User: I have two chains, each numbered sequentially from its first residue.
Target, a phospholipase D-like domain-containing protein from Pseudomonas: MTSSFITPNWYRKALTRLVTEEDSLDVAVAFWGDGAQKLIHPVETKPIRIICNLKTGGTNPRVIESFLTLSREVGLQVQIRQCDVLHAKVVLGKTQAVIGSANISANGLGIEDEDSAHWLEAGVHIRERSELDKMQAWFDSLWSSAHVRAIENSDIQAAQIAWERNRQPPTPATASIPEFFSFTDFTVPSLRRAKAYALLYRSARLSDRHQAMGLRKLA
Binder, a 125-residue nanobody and the starting design: QVQLVESGGGSVQAGGSLRLSCAASGTLDNVAILGWFRQAPGKEREGVAALLKDIGAGYYADSVKGRFTVSLDNAKNTVYLQMNSLKPEDTALYYCAAIEYLSSRSSSNEPRRYWGQGTQVTVSA

Co-folded model of the target and the binder:
């Protein structure tokens, strides 16, 4: 049994095979976007544990809610917990795993409609028992750690606000401008969408000291 | 606001088929799940099948998997439950339900649930 490098063209297929073949799933993936349910769906009776990050605006709370609702209303074996600092992208079964760059979404995995962003993802498909055992120990430790907690209704509400804010990300040419009370060069359209990011961006071009002061004042 | 009206219930012999319909009025934009539940006399209500509205994926209880199919006709705002190879154990009052996302922009702290009145399905041996 050997591990294999996954190119962008094979990433979705490797995940689909893993999800189909494994009798249980442990998924530590930070961000969950539109269409994620098609890839990690609890149609089977297999147990699924998910660690996600609802904090930073990268996860569509409706995706997470759909899994929670299925578990509650139809009794599917899905457990989901929140980790505010998770950035991992690990999908683990008993006999194989995928670790790589891709979050779970139609955009990240190339199963999306023609409107999807074109991310070039890469990863590793792991079948080696010793590596799978290490990954399983890591997941179990993370699952029970103080960093990983139950999802409360307030987490869902806050995630919706953060999700909506991030769905209008400016291009680099229209990057967000952070609110910094000593800055005076913002345009009105840029300020509405670019408040925090653009101020940070401009501070970096002026000096590291200004950037640090700007970030601290935003809190 | 969502209003749900079921139809298509009735009596059938074991091995037969029925198709239940659930016409939804109002917008489904905030609906996470369109589902079918059933309650037999003396038993608790149980989920039978659910459709994730946003992706069209169906989910099934083990007791009906492979025999029942849930679907949505978006043009008619109608949810269907196709029931094949019916068994006497399938005899129950069947309810359609719509369950909203909690993350909707309303000020409510609880997901709203809408229920139909139910339609009786009776399967004779």
């Amino acid at each position: 049994m050997t591990s294999s490098f996954i190119t962008p063209n094979w990433y979705r297929k490797a995940l689909t095979r893993l999800v189909t073949e494994e009798d249980s799933l442990d998924v530590a993936v930070a961000f969950w976007g539109d269409g994620a349910q098609k890839l990690i769906h609890p149609v089977e009776t297999k147990p699924i544990r998910i660690i996600c990050n609802l904090k930073t605006g990268g996860t569509n709370p409706r995706v997470i809610e759909s899994f929670l609702t299925l578990s509650r209303e139809v009794g599917l074996q899905v457990q989901i917990r929140q980790c505010d600092v998770l950035h991992a992208k690990v999908v683990l079964g008993k006999t194989q795993a995928v670790i790589g760059s891709a979050n779970i979404s139609a955009n990240g995995l190339g199963i999306e409609d023609e409107d999807s962003a074109h991310w070039l993802e890469a990863g590793v498909h792991i079948r080696e028992r010793s590596e799978l055992d290490k990954m399983q120990a890591w997941f179990d430790s993370l699952w029970s750690s103080a960093h990983v907690r139950a999802i409360e209704n307030s987490d869902i509400q806050a995630a919706q606000i953060a999700w909506e804010r991030n769905r209008q990300p400016p291009t680099p040419a229209t990057a967000s401008i952070p609110e910094f009370f000593s800055f005076t060069d913002f345009t009105v359209p840029s300020l509405r969408r670019a408040k925090a990011y653009a101020l940070l961006y401009r501070s970096a071009r002026l000096s590291d000291r200004h950037q640090a002061m700007g970030l601290r004042k935003l809190a | 606001q969502v209003q749900l009206v079921e139809s298509g219930g009735g009596s059938v012999q074991a091995g037969g088929s029925l198709r239940l319909s659930c016409a939804a009025s109002g917008t489904l934009d905030n609906v996470a799940i369109l589902g079918w539940f059933r309650q037999a006399p003396g038993k608790e209500r149980e989920g039978v099948a659910a459709l994730l509205k946003d992706i069209g994926a169906g989910y099934y209880a083990d007791s009906v998997k492979g025999r029942f199919t849930v679907s949505l006709d978006n043009a008619k705002n109608t949810v269907y439950l196709q029931m094949n190879s019916l068994k006497p154990e399938d005899t129950a009052l069947y309810y359609c339900a719509a369950i909203e996302y909690l993350s909707s922009r309303s000020s409510s702290n609880e997901p709203r649930r809408y229920w139909g009145q139910g339609t009786q399905v009776t399967v004779s041996a």
Where does the binder sit, and how firm is that knowledge?

Advisor: Structures and outcomes alike are computed here, not measured, so whether any of these designs really binds is unknown.

In the model, the nanobody covers a mostly helical face of the target. One helix runs through R62, E65, S66, T69, L70, E73 and V74, and another through N153, I156, Q157, Q160 and I161. Q37 and K38 lie at one edge, with the loop residues H41, E44 and L76 nearby. The surface is mixed: greasy patches sit among charged and polar groups.

All three binder loops take part. In CDR1, N30 hydrogen-bonds to R62 and I33 packs against T69 and L70. In CDR2, L52, I55 and Y59 cover Q37, H41, L70 and L76. In CDR3, I99, Y101 and L102 lie along the helices, while R113 forms a salt bridge with E73.

User: Start with CDR3. What does the mutation Y101R do?

Advisor: It ranks lower than the starting design, which remains the best design so far. Y101 packs against the target's R62 and E65. R101 keeps only R62, and now two positive charges sit close together. That repulsion probably contributes, although the whole binder also shifts and N30 loses its hydrogen bond to R62.

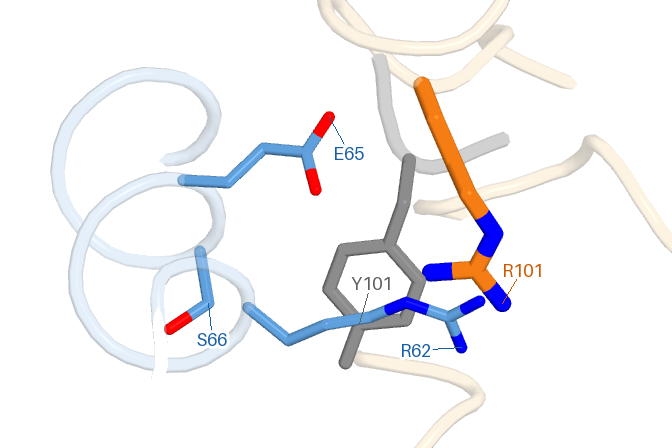
Close-up of Y101R with target residues R62, E65 and S66; the old side chain is gray, the new one orange and the target blue. In every panel, a dashed line is a polar contact in that particular model; the text goes by what most predictions agree on, which may be fewer bonds.

User: What about a triple variant, L52K in CDR2 with I99L and Y101R in CDR3?

Advisor: It ranks far lower, so the starting design stays in place. L52 normally packs on Q37, S66 and L70, and I99 on T69 and E73. With all three mutations, the model no longer places the binder reliably, so there are no new contacts to interpret. Y101R is already unfavorable alone, but this variant can't show how much each of the other two adds.

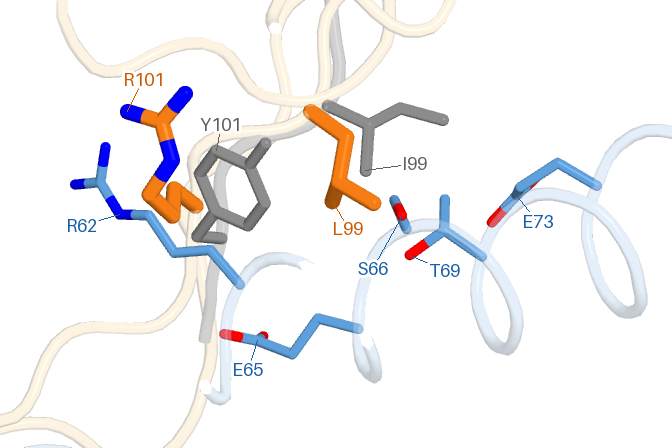
Close-up of I99L and Y101R, laid onto the earlier design's pose, with target residues R62, E65, S66, T69 and E73.

User: And D54Y, in CDR2?

Advisor: This single mutation is predicted to be severely damaging, and it is not kept. D54 has no lasting contact with the target, and the variant has no trustworthy placement. The contacts therefore don't explain the result. One possibility is that the much larger tyrosine is hard to fit there.

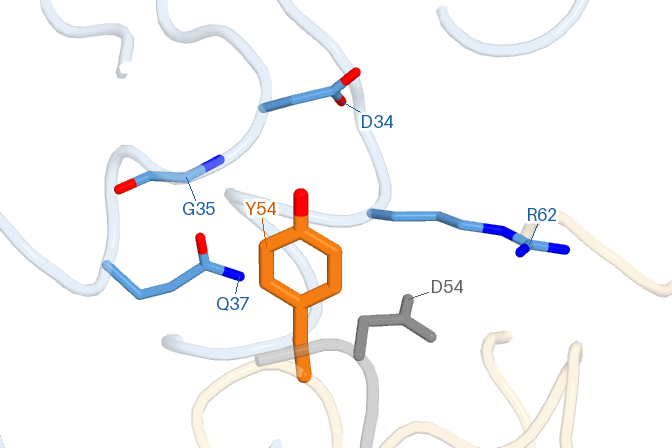
Close-up of D54Y with target residues D34, G35, Q37 and R62.

User: Now I55P and Y59R in CDR2, together with L102I in CDR3.

Advisor: The combination is computed to be strongly unfavorable, and the starting design is still the one to beat. I55 packs on Q37 and K38. Y59 reaches H41, P42, V43, L70 and L76. L102 packs on N153 and I156, and its backbone hydrogen-bonds to E65 and Q157. The model loses the binding arrangement altogether. A charged arginine probably suits the largely nonpolar surroundings of position 59 poorly, but the three effects can't be separated.

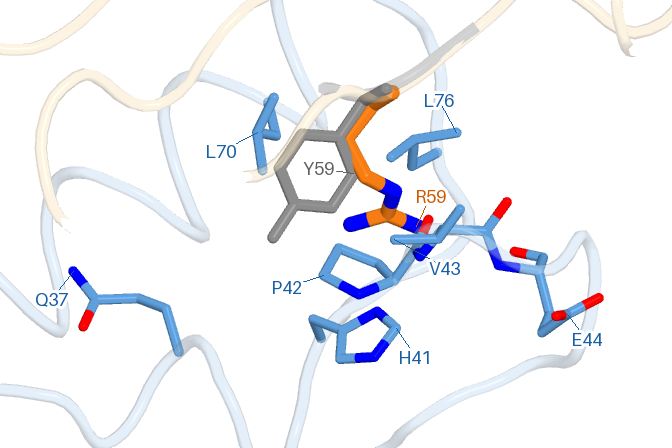
Close-up of Y59R, laid onto the earlier design's pose, with target residues Q37, H41, P42, V43, E44, L70 and L76.

User: What happens with N30G in CDR1?

Advisor: It is predicted to be tolerated: the variant ranks about level with the starting design, which is retained. N30 hydrogen-bonds to the target's R62, whereas G30, with no side chain to offer, hardly meets it. The near-unchanged rank suggests that this hydrogen bond contributes little to the predicted binding.

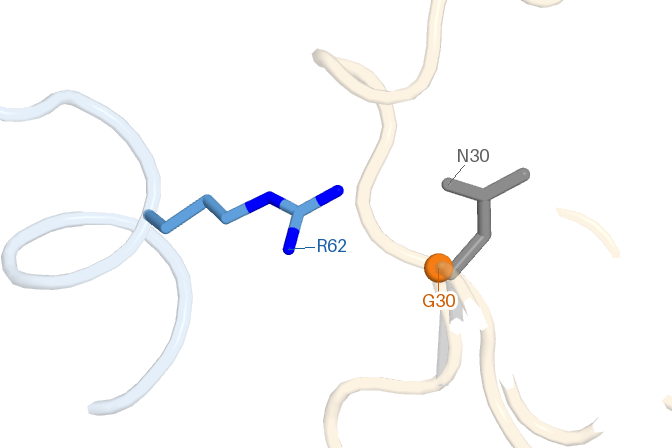
Close-up of N30G with target residue R62.

User: S104Y, back in CDR3?

Advisor: It is far inferior by the score and is dropped. Neither S104 nor Y104 holds a steady contact with the target, so the cause isn't visible at the position itself. Elsewhere, the binder's D62 comes near the target's E44, a pairing of like charges, and Y59 loses V43. Those changes look small beside so large a drop, which remains largely unexplained.

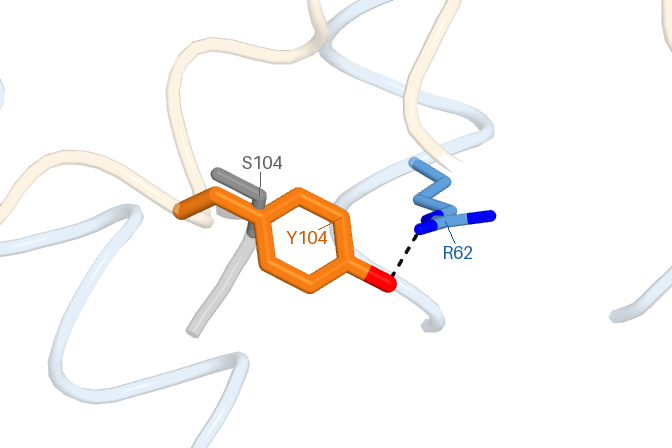
Close-up of S104Y with target residue R62.

User: How about R113N, also in CDR3?

Advisor: The mutation is predicted to destabilize the complex, and the starting design stays the best so far. R113 forms a salt bridge with E73, although it also sits near the like-charged R72. N113 has no steady contact with the target. The likely reason is the loss of the positive charge that pairs with E73.

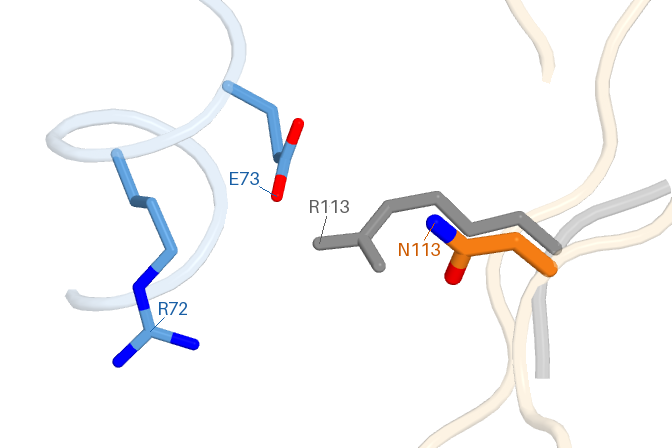
Close-up of R113N with target residues R72 and E73.

User: Next, Y59F in CDR2 with S103E and S106Q in CDR3.

Advisor: This variant ranks higher and becomes the best design so far, so all three mutations carry forward. F59 still packs on H41, P42, L70 and L76, losing only V43. E103 gives up S103's contacts with P61, E65 and Q160 and barely reaches Q157. Q106, where S106 had no steady contact, gains a backbone hydrogen bond to Q157. The binder's D62 also forms a backbone hydrogen bond to E44, despite their like charges. With gains and losses mixed, no single mutation can be credited.

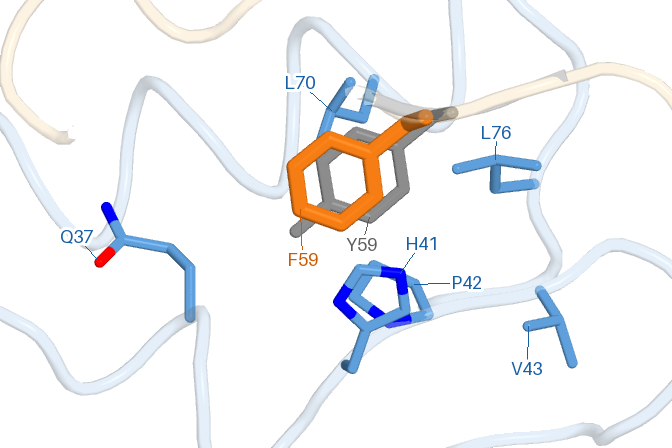
Close-up of Y59F with target residues Q37, H41, P42, V43, L70 and L76.

User: On that design, what does A32M do in CDR1?

Advisor: It is computed to be favorable, and M32 is carried forward in the new best design. A32 makes no steady contact, while M32 packs on E65, S66 and T69. The longer, nonpolar side chain probably covers helix surface that alanine is too short to reach. L102 and S104 also pick up packing, on Q157 and I161 respectively.

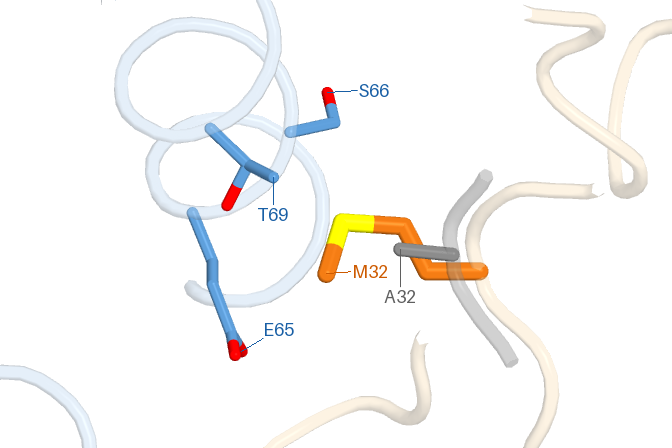
Close-up of A32M with target residues E65, S66 and T69.

User: Then three CDR3 mutations at once: I99R, L102N and R113A?

Advisor: Together they are predicted to be highly damaging, and none is kept. I99 packs on T69 and E73, L102 on N153, I156 and Q157, and R113 pairs with E73. The variant has no dependable placement on the target. It swaps two greasy side chains for polar or charged ones and removes a useful charge, all plausible costs, but their shares are unknown.

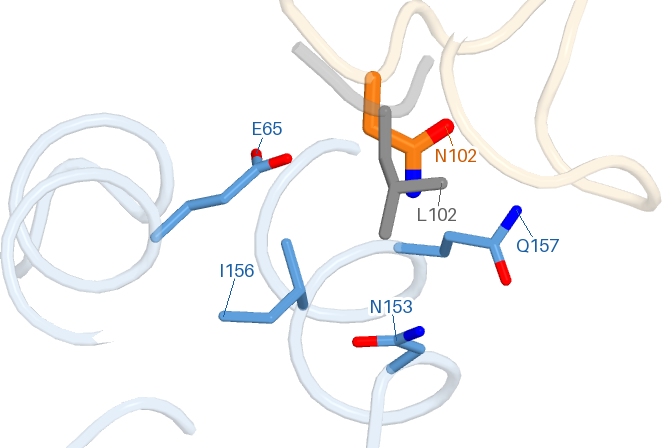
Close-up of L102N, laid onto the earlier design's pose, with target residues E65, N153, I156 and Q157.

User: L52H alone, in CDR2?

Advisor: It ranks far lower, and L52 stays. That leucine packs on Q37 and S66, and with histidine the model can't settle on a binding arrangement. Since this is a single mutation, the drop belongs to position 52. The more polar histidine probably makes a poor substitute for a nonpolar side chain there.

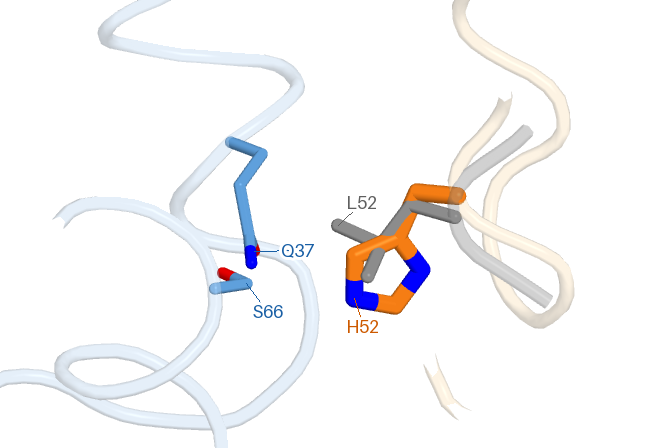
Close-up of L52H with target residues Q37 and S66.

User: What about I55L with F59Y, both in CDR2?

Advisor: The pair is far inferior by the score, so I55 and F59 remain. The binder moves to another part of the target: L55 now packs on A198 and Y201, and Y59 on F181, instead of the original surroundings of Q37, K38, H41, L70 and L76. I99 loses T69 and E73 as well. Both replacements are chemically mild, so the contacts show what changes but not why.

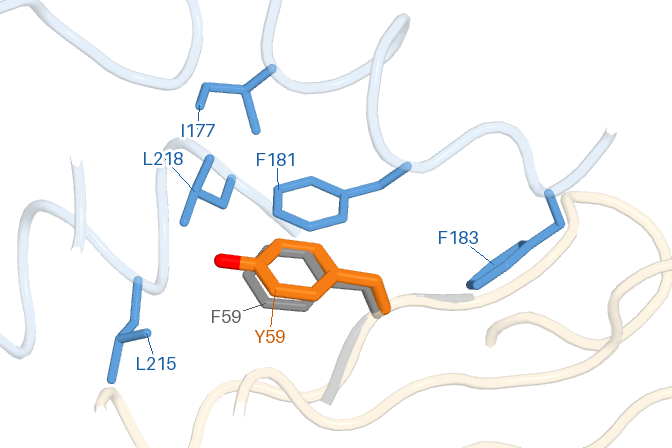
Close-up of F59Y, with the old binder laid onto the new pose, and target residues I177, F181, F183, L215 and L218.

User: And F59D in CDR2 with R113G in CDR3?

Advisor: This variant is predicted to destabilize the complex severely, and it is discarded. F59 packs on H41, L70 and L76, and R113 holds its salt bridge with E73. No reliable arrangement survives the change. A negative charge is probably a poor match for the greasy L70 and L76, and glycine can't pair with E73, but the two losses arrive together.

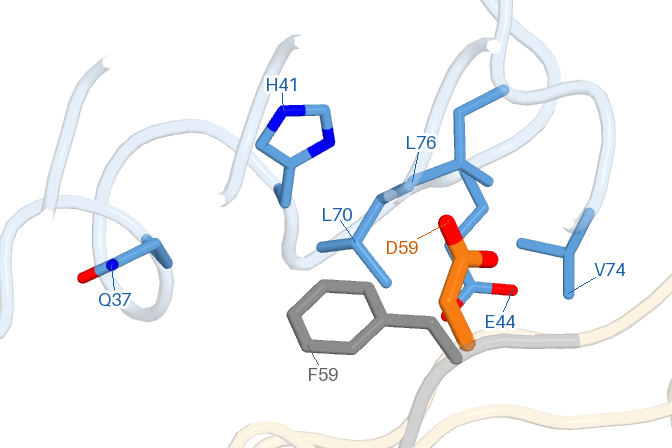
Close-up of F59D, laid onto the earlier design's pose, with target residues Q37, H41, E44, L70, V74 and L76.

User: Try A50L with F59Y, both in CDR2.

Advisor: The pair is predicted to be advantageous, and both mutations enter the new best design. A50 only grazes L70 and V74, whereas L50 packs on L70, E73 and V74. Y59 keeps F59's contacts with H41, L70 and L76. The larger nonpolar side chain at 50 is a likely contributor, though A50L isn't tested alone. The improvement comes even as I99 loses its packing on T69 and E73.

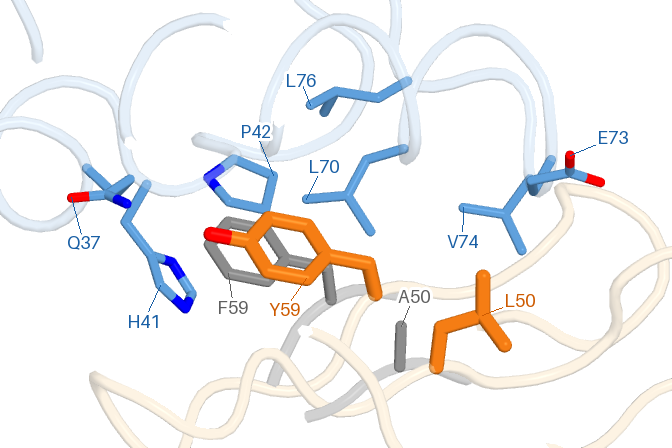
Close-up of F59Y and A50L with target residues Q37, H41, P42, L70, E73, V74 and L76.

User: L102F and R105H, in CDR3?

Advisor: They rank lower together, so L102 and R105 are retained. F102 keeps its backbone hydrogen bond to E65 and its packing on I156 and Q157, but loses the backbone bond to Q160 and the packing on N153. R105 barely meets E164, and H105 has no steady contact. E103 also loses its backbone bond to Q157. The bulkier phenylalanine may disturb this stretch of the loop, but R105H can't be ruled out as a cause.

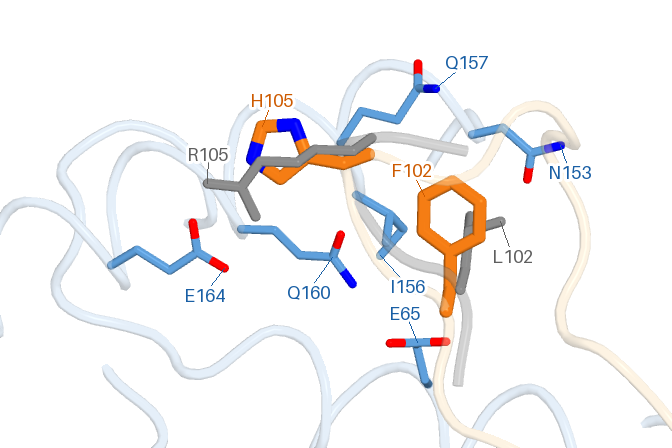
Close-up of L102F and R105H with target residues E65, N153, I156, Q157, Q160 and E164.

User: Now L50Y, A57V and G58S, all in CDR2.

Advisor: The trio is computed to be strongly unfavorable, and the best design so far is unchanged. Y50's side chain hydrogen-bonds to the backbone of E73 and still packs on V74, but loses L50's packing on L70. V57 only skims H41, which A57 packs against, and position 58 hardly changes. Swapping a nonpolar contact for a polar one at 50 may cost more than it returns, though the three mutations can't be told apart.

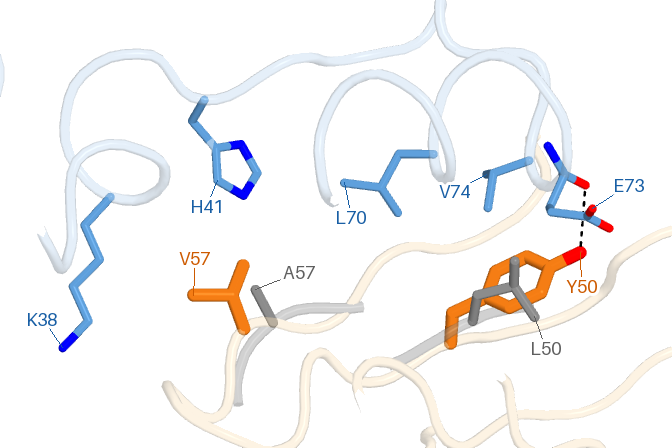
Close-up of L50Y and A57V with target residues K38, H41, L70, E73 and V74.

User: And L52K on its own?

Advisor: It is predicted to be very damaging, and L52 stays once more. The leucine's packing on Q37 and S66 gives way to a model with no dependable placement. As with histidine, the likely problem is polarity, here with a full charge. It also shows that this mutation alone can undo the predicted complex, at least in the current design.

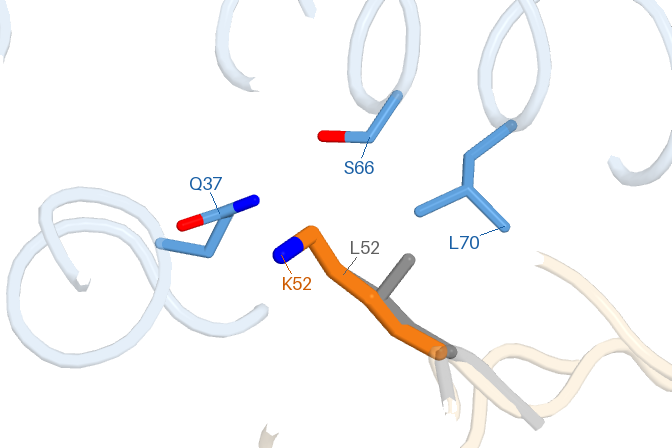
Close-up of L52K, laid onto the earlier design's pose, with target residues Q37, S66 and L70.

User: Which design stands at the end, and what does this target want from a binder?

Advisor: The overall best is the design that gains A50L and returns position 59 to tyrosine. Compared with the start, it carries A32M, A50L, S103E and S106Q, and it ranks far higher.
Final design: QVQLVESGGGSVQAGGSLRLSCAASGTLDNVMILGWFRQAPGKEREGVALLLKDIGAGYYADSVKGRFTVSLDNAKNTVYLQMNSLKPEDTALYYCAAIEYLESRQSSNEPRRYWGQGTQVTVSA

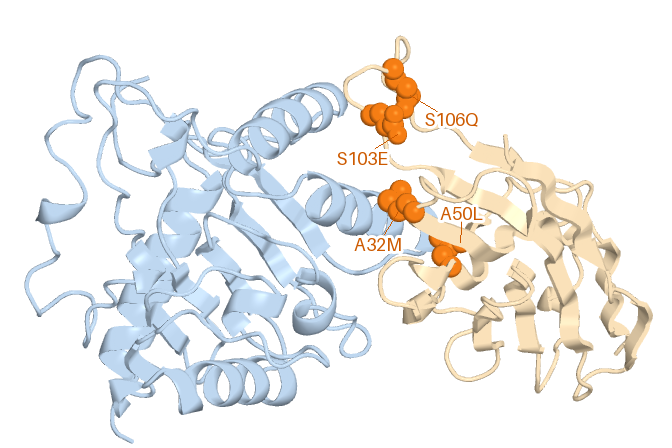
The whole final complex, with the target pale blue, the binder pale orange and the side chains that differ from the start as orange spheres.

The predictions favor nonpolar side chains against the helix around S66, T69, L70 and V74. Leucine at 52 is the clearest case, since histidine and lysine each fail there alone. Methionine at 32 helps by itself, and leucine at 50 probably helps. Position 59 favors an aromatic ring beside H41, L70 and L76: tyrosine and phenylalanine both appear in improved designs, while arginine and aspartate appear only in combinations that fail.

In CDR3, keep R113 to pair with E73, and Y101 rather than a second positive charge beside R62. L102 is best left alone: isoleucine, asparagine and phenylalanine all occur in lower-ranked variants, though never by themselves. The same caution applies to I55 and I99. Position 30 is more forgiving, as glycine does about as well as asparagine.

Finally, avoid tyrosine at 54 and 104. Each is predicted to be very damaging alone, even though the original residues barely engage the target, so a position without contacts isn't automatically free to change.